Scientist: The target is a bacterial bAvd-like domain-containing protein: MPLVHTLYAAYAAWHDILLKFPKAERYSLGETISRRLLETIELILGAASTADAAEKLKHLREASAKLDTLKLLVRLAKDCRCLPNQHYLDMESRLHEAGKMIGGWLKSIG

The starting nanobody, numbered sequentially rather than by an antibody scheme, is: ELQLVESGGGLVQAGGSLTVSCAASGSGFSDAHMGWSRQAPGKERELVAEIDSEGVPKYADTVKGRFTISRDNAKNTLYLQMNSLKPEDTAMYYCAALVYSEEEKEYYRYWGQGTQVTVSG

This is the structural model for those sequences.
Amino acid sequence: MPLVHTLYAAYAAWHDILLKFPKAERYSLGETISRRLLETIELILGAASTADAAEKLKHLREASAKLDTLKLLVRLAKDCRCLPNQHYLDMESRLHEAGKMIGGWLKSIG
Amino acid sequence: ELQLVESGGGLVQAGGSLTVSCAASGSGFSDAHMGWSRQAPGKERELVAEIDSEGVPKYADTVKGRFTISRDNAKNTLYLQMNSLKPEDTAMYYCAALVYSEEEKEYYRYWGQGTQVTVSG
Repeated sequence: MPLVHTLYAAYAAWHDILLKFPKAERYSLGETISRRLLETIELILGAASTADAAEKLKHLREASAKLDTLKLLVRLAKDCRCLPNQHYLDMESRLHEAGKMIGGWLKSIG
Repeated sequence: ELQLVESGGGLVQAGGSLTVSCAASGSGFSDAHMGWSRQAPGKERELVAEIDSEGVPKYADTVKGRFTISRDNAKNTLYLQMNSLKPEDTAMYYCAALVYSEEEKEYYRYWGQGTQVTVSG
């Protein structure tokens, strides 16, 4: 499933960023971003495992909202200079791609 | 440990050009991800340009095509050439460095005091 692979790759990229994150933010902003990524993955897996269209929509809408929050938190990390801009741009691109896939999935159910 | 001092700010009319400079002293300039951030009154701080240790630049969309970041490792100096300036570019411009410490396994952040750029017009 391409969306799950995209989110998996996003988490792997984020894990490498977190390992170098300034200690002042590593266990606050950094950990929050990690947790939001895992929560998004869980919601997508839940959407994939149900045949009920109403439950599938609920999971996908919640995942979309968490992903939007996640994009803001990653931008905050960039503006606080917790990671190089190149790594921010890579993460932003991966999250944008995941958002497009969630949006396409939502449309296909409607 | 890096110490950063900006210069070259000033008043310029809309459509004009200005170059700001950042002189670095101490160690680590050549390994640093160097950047320019700006903050206008009442607004959030924004990273507008960064240039990595290999000289590859990246820009915010708001300045792409108008601003050019460059570095001179022999002089430990960072530059930002700003063309086609707009009143919205009015801000305090801060030199920033991001240096990875292999010993501490984290990025260290260094900031200058800032130089004011005011675009009238």

Colleague: Nothing here is measured; the structures and all effects on binding are computed predictions.

Scientist: What does R109D do in the binder's CDR3?

Colleague: That variant is predicted to bind far more weakly. R109 forms a salt bridge with target E25, hydrogen-bonds to the backbone of target C80, and lies against target P22 and R81. Aspartate is much shorter and would bring a negative charge toward E25. The variant has no reliable modelled placement, so that explanation is an inference from the starting structure.

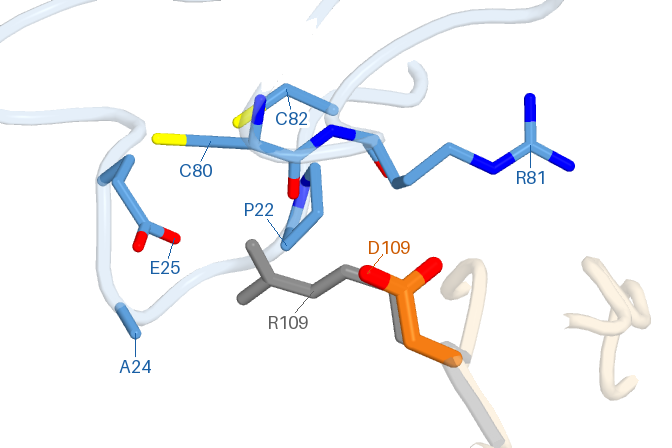
R109D overlaid on the starting pose near target P22, E25, C80 and R81, with the old side chain gray, the new one orange and target residues blue. These views use one predicted model apiece and draw its polar contacts as dashes; only those that persist from model to model count as bonds in the text.

Scientist: And E50R, in CDR2?

Colleague: It too is predicted to bind much more weakly. Binder E50 makes a salt bridge with target R81, rests against target P84 and N85, and hydrogen-bonds to the N85 backbone. The new contacts are uncertain, but arginine would presumably turn attraction to R81 into repulsion.

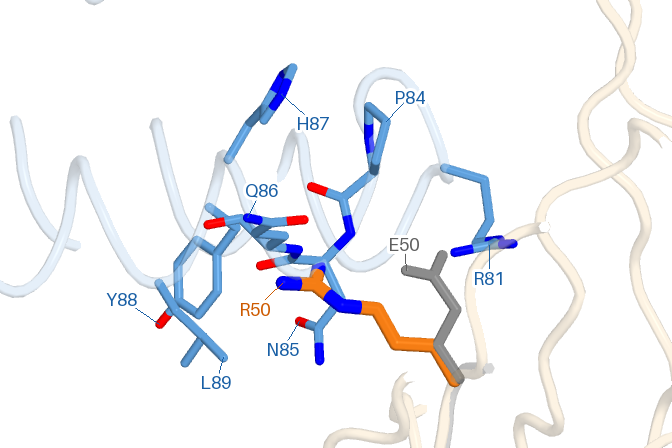
E50R overlaid on the starting pose, with target R81, P84, N85 and Q86.

Scientist: What about E50K together with E104Q in CDR3?

Colleague: The prediction is far weaker binding, with no dependable bound structure. Lysine reverses the charge facing target R81, while glutamine removes the charge that binder E104 pairs with target K23. Two salt bridges are at stake, and this variant cannot apportion the loss.

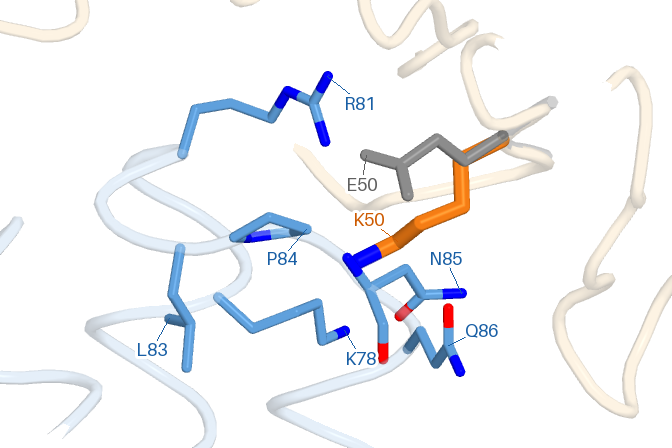
E50K on the starting pose, beside target R81, P84 and N85.

Scientist: How does E50I fare?

Colleague: With isoleucine, the nanobody is predicted to bind much more weakly, and its position on the target is unclear. Isoleucine is neutral, so repulsion cannot explain every loss at this site. More likely the carboxylate itself matters, since it can both pair with target R81 and accept a hydrogen bond from the backbone of target N85.

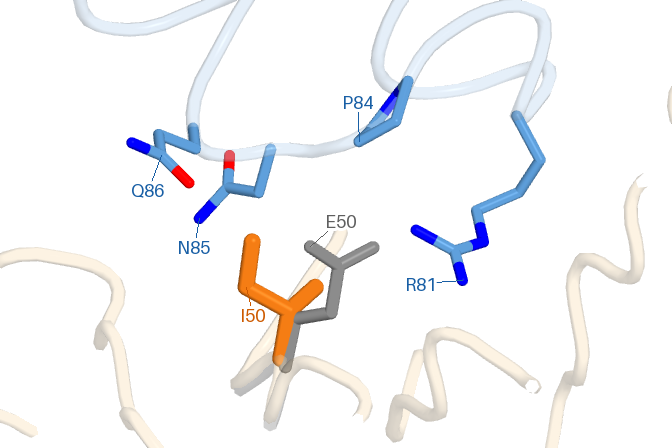
E50I on the starting pose, with target R81, P84, N85 and Q86.

Scientist: Suppose H33R in CDR1 is combined with L98M in CDR3?

Colleague: Predicted binding drops sharply. Binder H33 sits against target P84 and hydrogen-bonds through its backbone to target R81, while binder L98 nestles against target R81, L83 and P84. Arginine adds length and charge, and methionine trades a branched shape for a flexible one. Either might disturb that fit, but there is no trustworthy structure to show how.

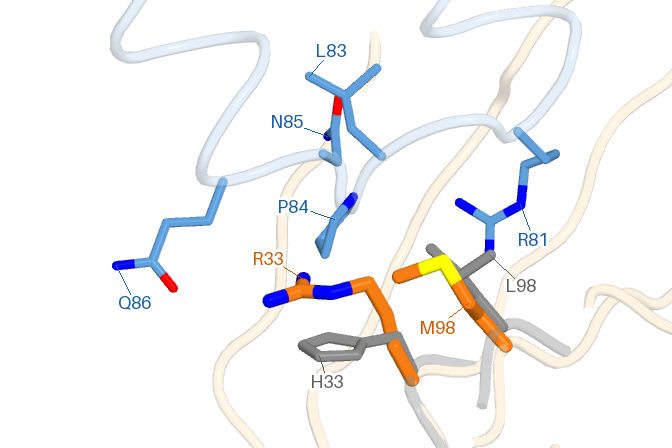
H33R and L98M overlaid on the starting pose near target R81, L83 and P84.

Scientist: What happens with R109I?

Colleague: It is predicted to bind far more weakly, and its contacts cannot be assigned. Isoleucine offers a hydrophobic surface, but neither a salt bridge to target E25 nor a side-chain hydrogen bond to target C80. Together with R109D, this suggests that the site depends on arginine's reach and charged tip.

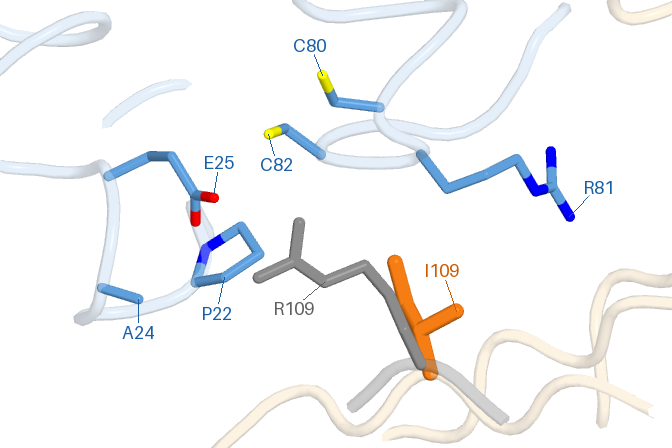
R109I on the starting pose, among target P22, E25, C80 and R81.

Scientist: And E104Q by itself?

Colleague: That replacement alone is predicted to weaken binding greatly. Binder E104 holds target K23 through a backbone hydrogen bond and a salt bridge. Glutamine is similar in size and could in principle keep the backbone bond, so the missing charge is the likely cause, although the new geometry is unresolved. It also means the earlier double replacement says little about E50K alone.

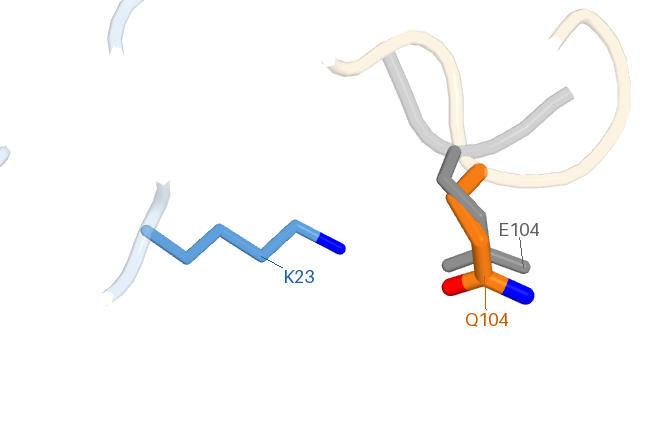
E104Q overlaid on the starting pose beside target K23.

Scientist: What do E106S and Y107H do together in CDR3?

Colleague: The pair is predicted to bind much more weakly. Binder E106 lies against target P22 and K23, with a salt bridge to K23 and a hydrogen bond to its backbone. Binder Y107 covers target K20 and P84 and shares a backbone-to-backbone hydrogen bond with K20. Both new side chains are smaller, and serine is uncharged, so packing and attraction may both suffer. No convincing complex emerges to check this.

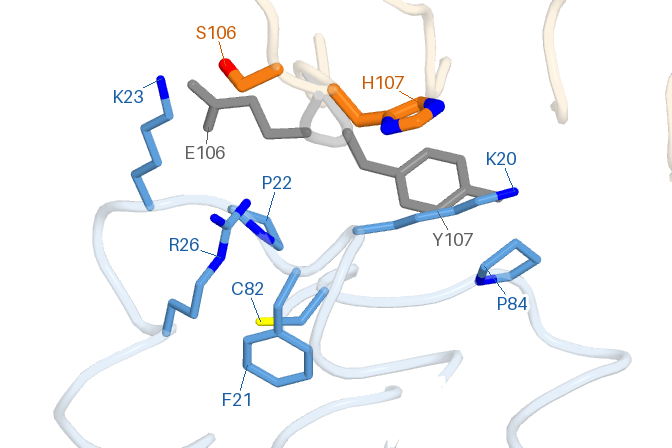
E106S and Y107H on the starting pose, with target K20, P22, K23 and P84.

Scientist: How about H33T with A97Q, at the base of CDR3?

Colleague: Much weaker binding is predicted, without a settled placement. Threonine may cover target P84 less well than the histidine ring does. Binder A97 only grazes target R81, but the larger glutamine could crowd its surroundings. The two effects cannot be separated.

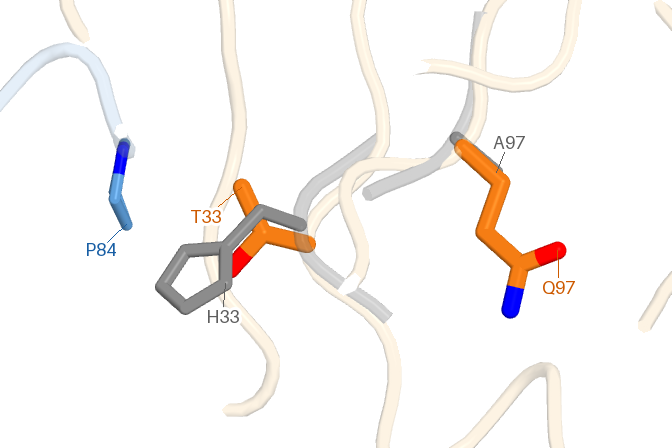
H33T and A97Q overlaid on the starting pose with target P84.

Scientist: And H33R paired with K105E in CDR3?

Colleague: This variant is predicted to bind far more weakly, and its arrangement is uncertain. It removes the ring that meets target P84. Binder K105 hydrogen-bonds to target R26 through its backbone, which glutamate could also do, so that contact offers no clear explanation.

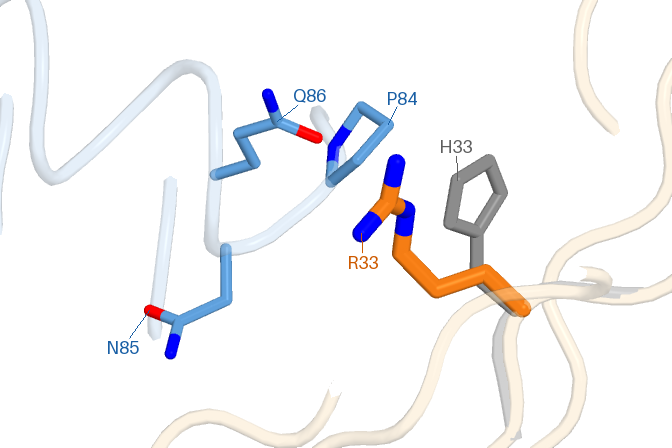
H33R on the starting pose, near target P84, N85 and Q86.

Scientist: What comes of M34D in CDR1 plus Y100E in CDR3?

Colleague: A large loss in predicted binding. Binder Y100 leans on target K20, and although glutamate might attract that lysine, it gives up the aromatic surface. Binder M34 hardly reaches target R81, but this position usually points into a nanobody's core, where a charge would be costly. With no credible bound model, both explanations remain open.

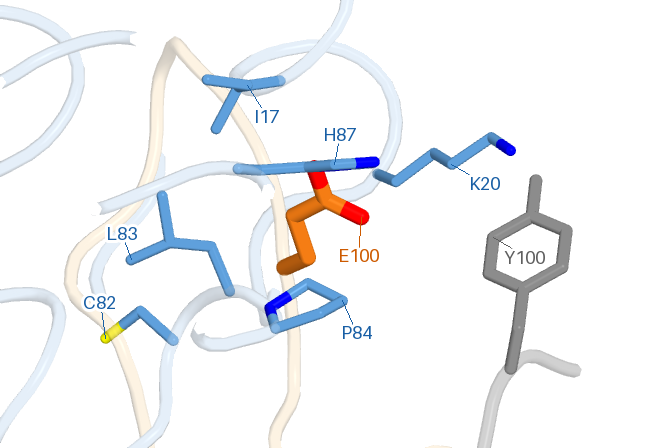
Y100E overlaid on the starting pose near target I17, K20 and P84.

Scientist: What does H33R do alone?

Colleague: On its own it is predicted to bind much more weakly. Its contacts are undetermined, but arginine probably fits target P84 less well than histidine and adds positive charge near target R81. Since this is enough for a large loss, neither L98M nor K105E can be judged from the earlier pairs.

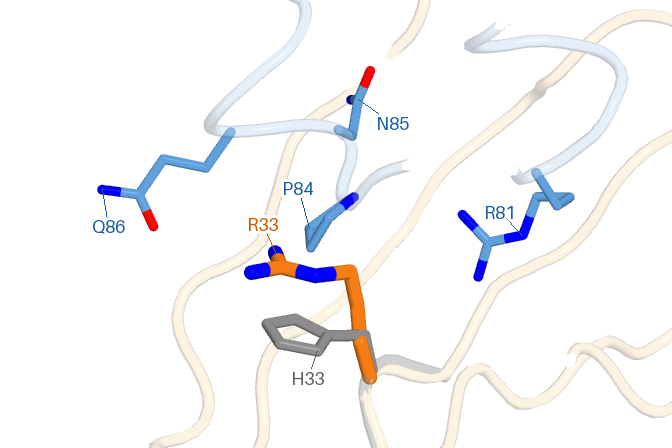
H33R on the starting pose, with target R81, P84, N85 and Q86.

Scientist: How does K58I, in CDR2, turn out?

Colleague: It is predicted to bind more tightly, and it replaces the starting design as the current lead. Binder K58 touches target L89, whereas I58 meets both L89 and Q86 on the target. The lysine has no salt bridge to the target, so shedding its charge beside a leucine may help. The gain comes even though binder H33 loses its backbone hydrogen bond to target R81, and binder framework residue L47 loses its contact with target K78 and its backbone hydrogen bond to target D79.

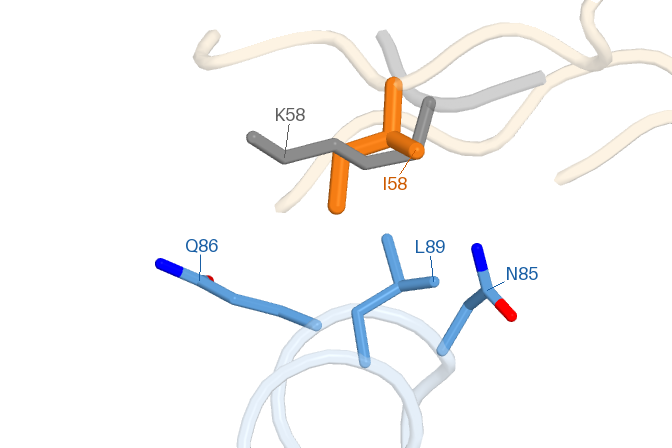
K58I beside target N85, Q86 and L89.

Scientist: On that lead, what about E104D and Y107M?

Colleague: The variant is predicted to bind far more weakly than the current lead. Aspartate keeps the charge but may be too short to pair well with target K23, and methionine lacks the flat ring that spans target K20 and P84. The bound geometry is unreliable, and either replacement could be responsible.

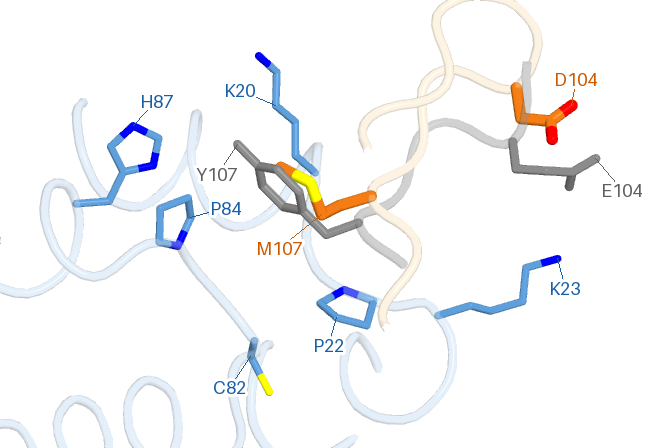
E104D and Y107M with target K20, P22, K23 and P84.

Scientist: And H33P?

Colleague: Predicted binding is much weaker, with no well-defined complex. In the current lead, binder H33 still rests on target P84. Proline removes the imidazole ring and constrains the backbone, which could reshape CDR1. Every variant lacking this histidine fares poorly, consistent with a need for its particular fit.

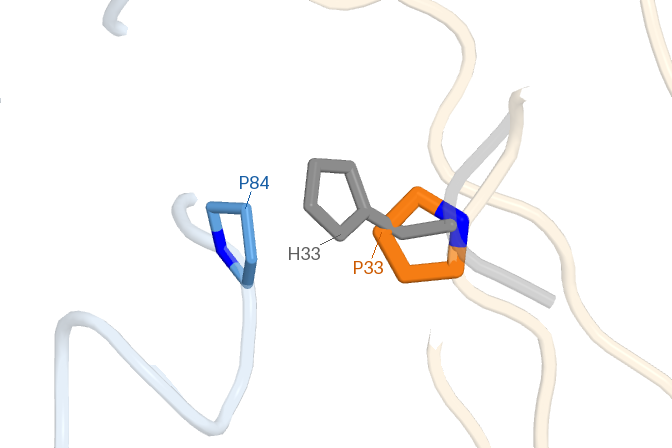
H33P next to target P84.

Scientist: What happens with I58S and A96V, at the start of CDR3?

Colleague: This combination is predicted to bind more tightly, so both replacements enter the current lead. Binder S58 exchanges isoleucine's packing against target Q86 and L89 for a hydrogen bond to target N85. Binder V96, like the alanine before it, only brushes target R81, while nearby binder L98 gains packing against R81, a contact also present in the starting design. The new hydrogen bond may help, or valine may adjust the loop, but neither replacement is isolated.

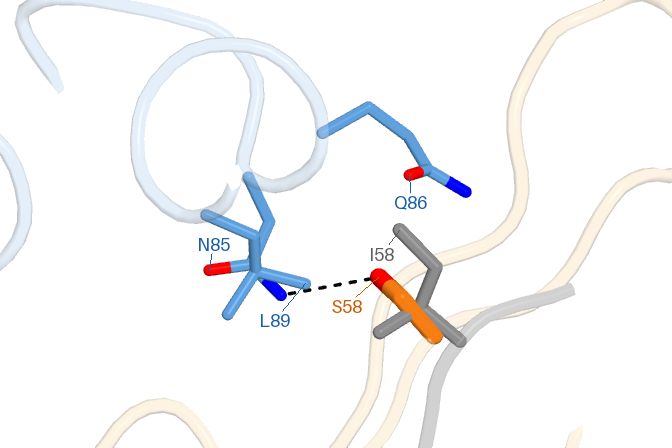
I58S with target N85, Q86 and L89.

Scientist: How does Y107W compare?

Colleague: It is predicted to bind about as tightly, and the current lead keeps tyrosine. Tryptophan preserves the backbone hydrogen bond with target K20 and the packing against target K20 and P84. Binder L47 regains its backbone bond to target D79, with no evident benefit. A large aromatic ring seems to suit this site, though the histidine and methionine variants each carry a second replacement.

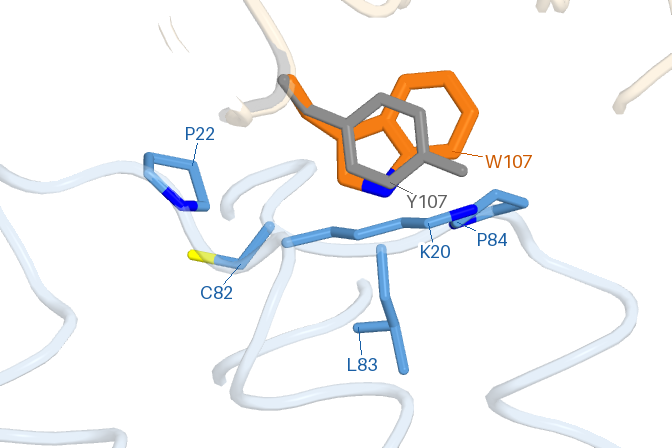
Y107W near target K20, P22 and P84.

Scientist: And V56I, in CDR2?

Colleague: Predicted binding is essentially unchanged, so valine stays. Either side chain only skims target Q86, and the extra carbon apparently finds little to touch.

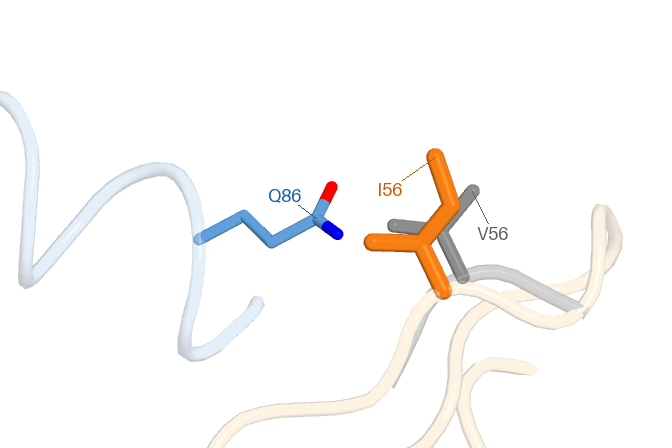
V56I beside target Q86.

Scientist: Which design is best overall, and what does this target want from a binder?

Colleague: The best carries K58S and A96V relative to the start. It is predicted to bind far more tightly than the starting nanobody, with a confidently modelled interface. Its sequence is: ELQLVESGGGLVQAGGSLTVSCAASGSGFSDAHMGWSRQAPGKERELVAEIDSEGVPSYADTVKGRFTISRDNAKNTLYLQMNSLKPEDTAMYYCVALVYSEEEKEYYRYWGQGTQVTVSG

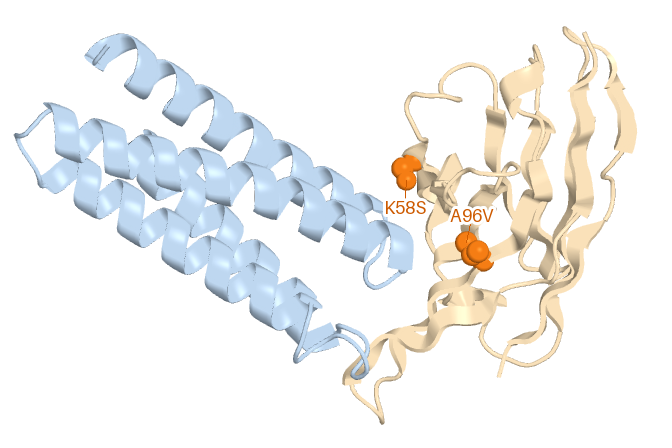
The final complex, with the target pale blue, the binder pale orange and the side chains changed by K58S and A96V as orange spheres.

Colleague: The predictions favor matched charges on two target loops: binder E50 against target R81, binder E104 against target K23, and binder R109 against target E25. E50 and R109 also hydrogen-bond to the target's backbone. Around them, the predictions favor histidine at binder position 33 against target P84, and tyrosine or tryptophan at 107 across target K20 and P84. Binder L98, Y100 and E106 add packing, as do framework L47 and W111, though their individual importance is untested.

The room for predicted gains lies at binder position 58, with uncharged isoleucine, or with serine accompanied by valine at 96. Position 56 accepts valine or isoleucine. The changes to avoid are neutralizing or reversing the three paired charges and replacing H33, and smaller side chains at 107 call for caution.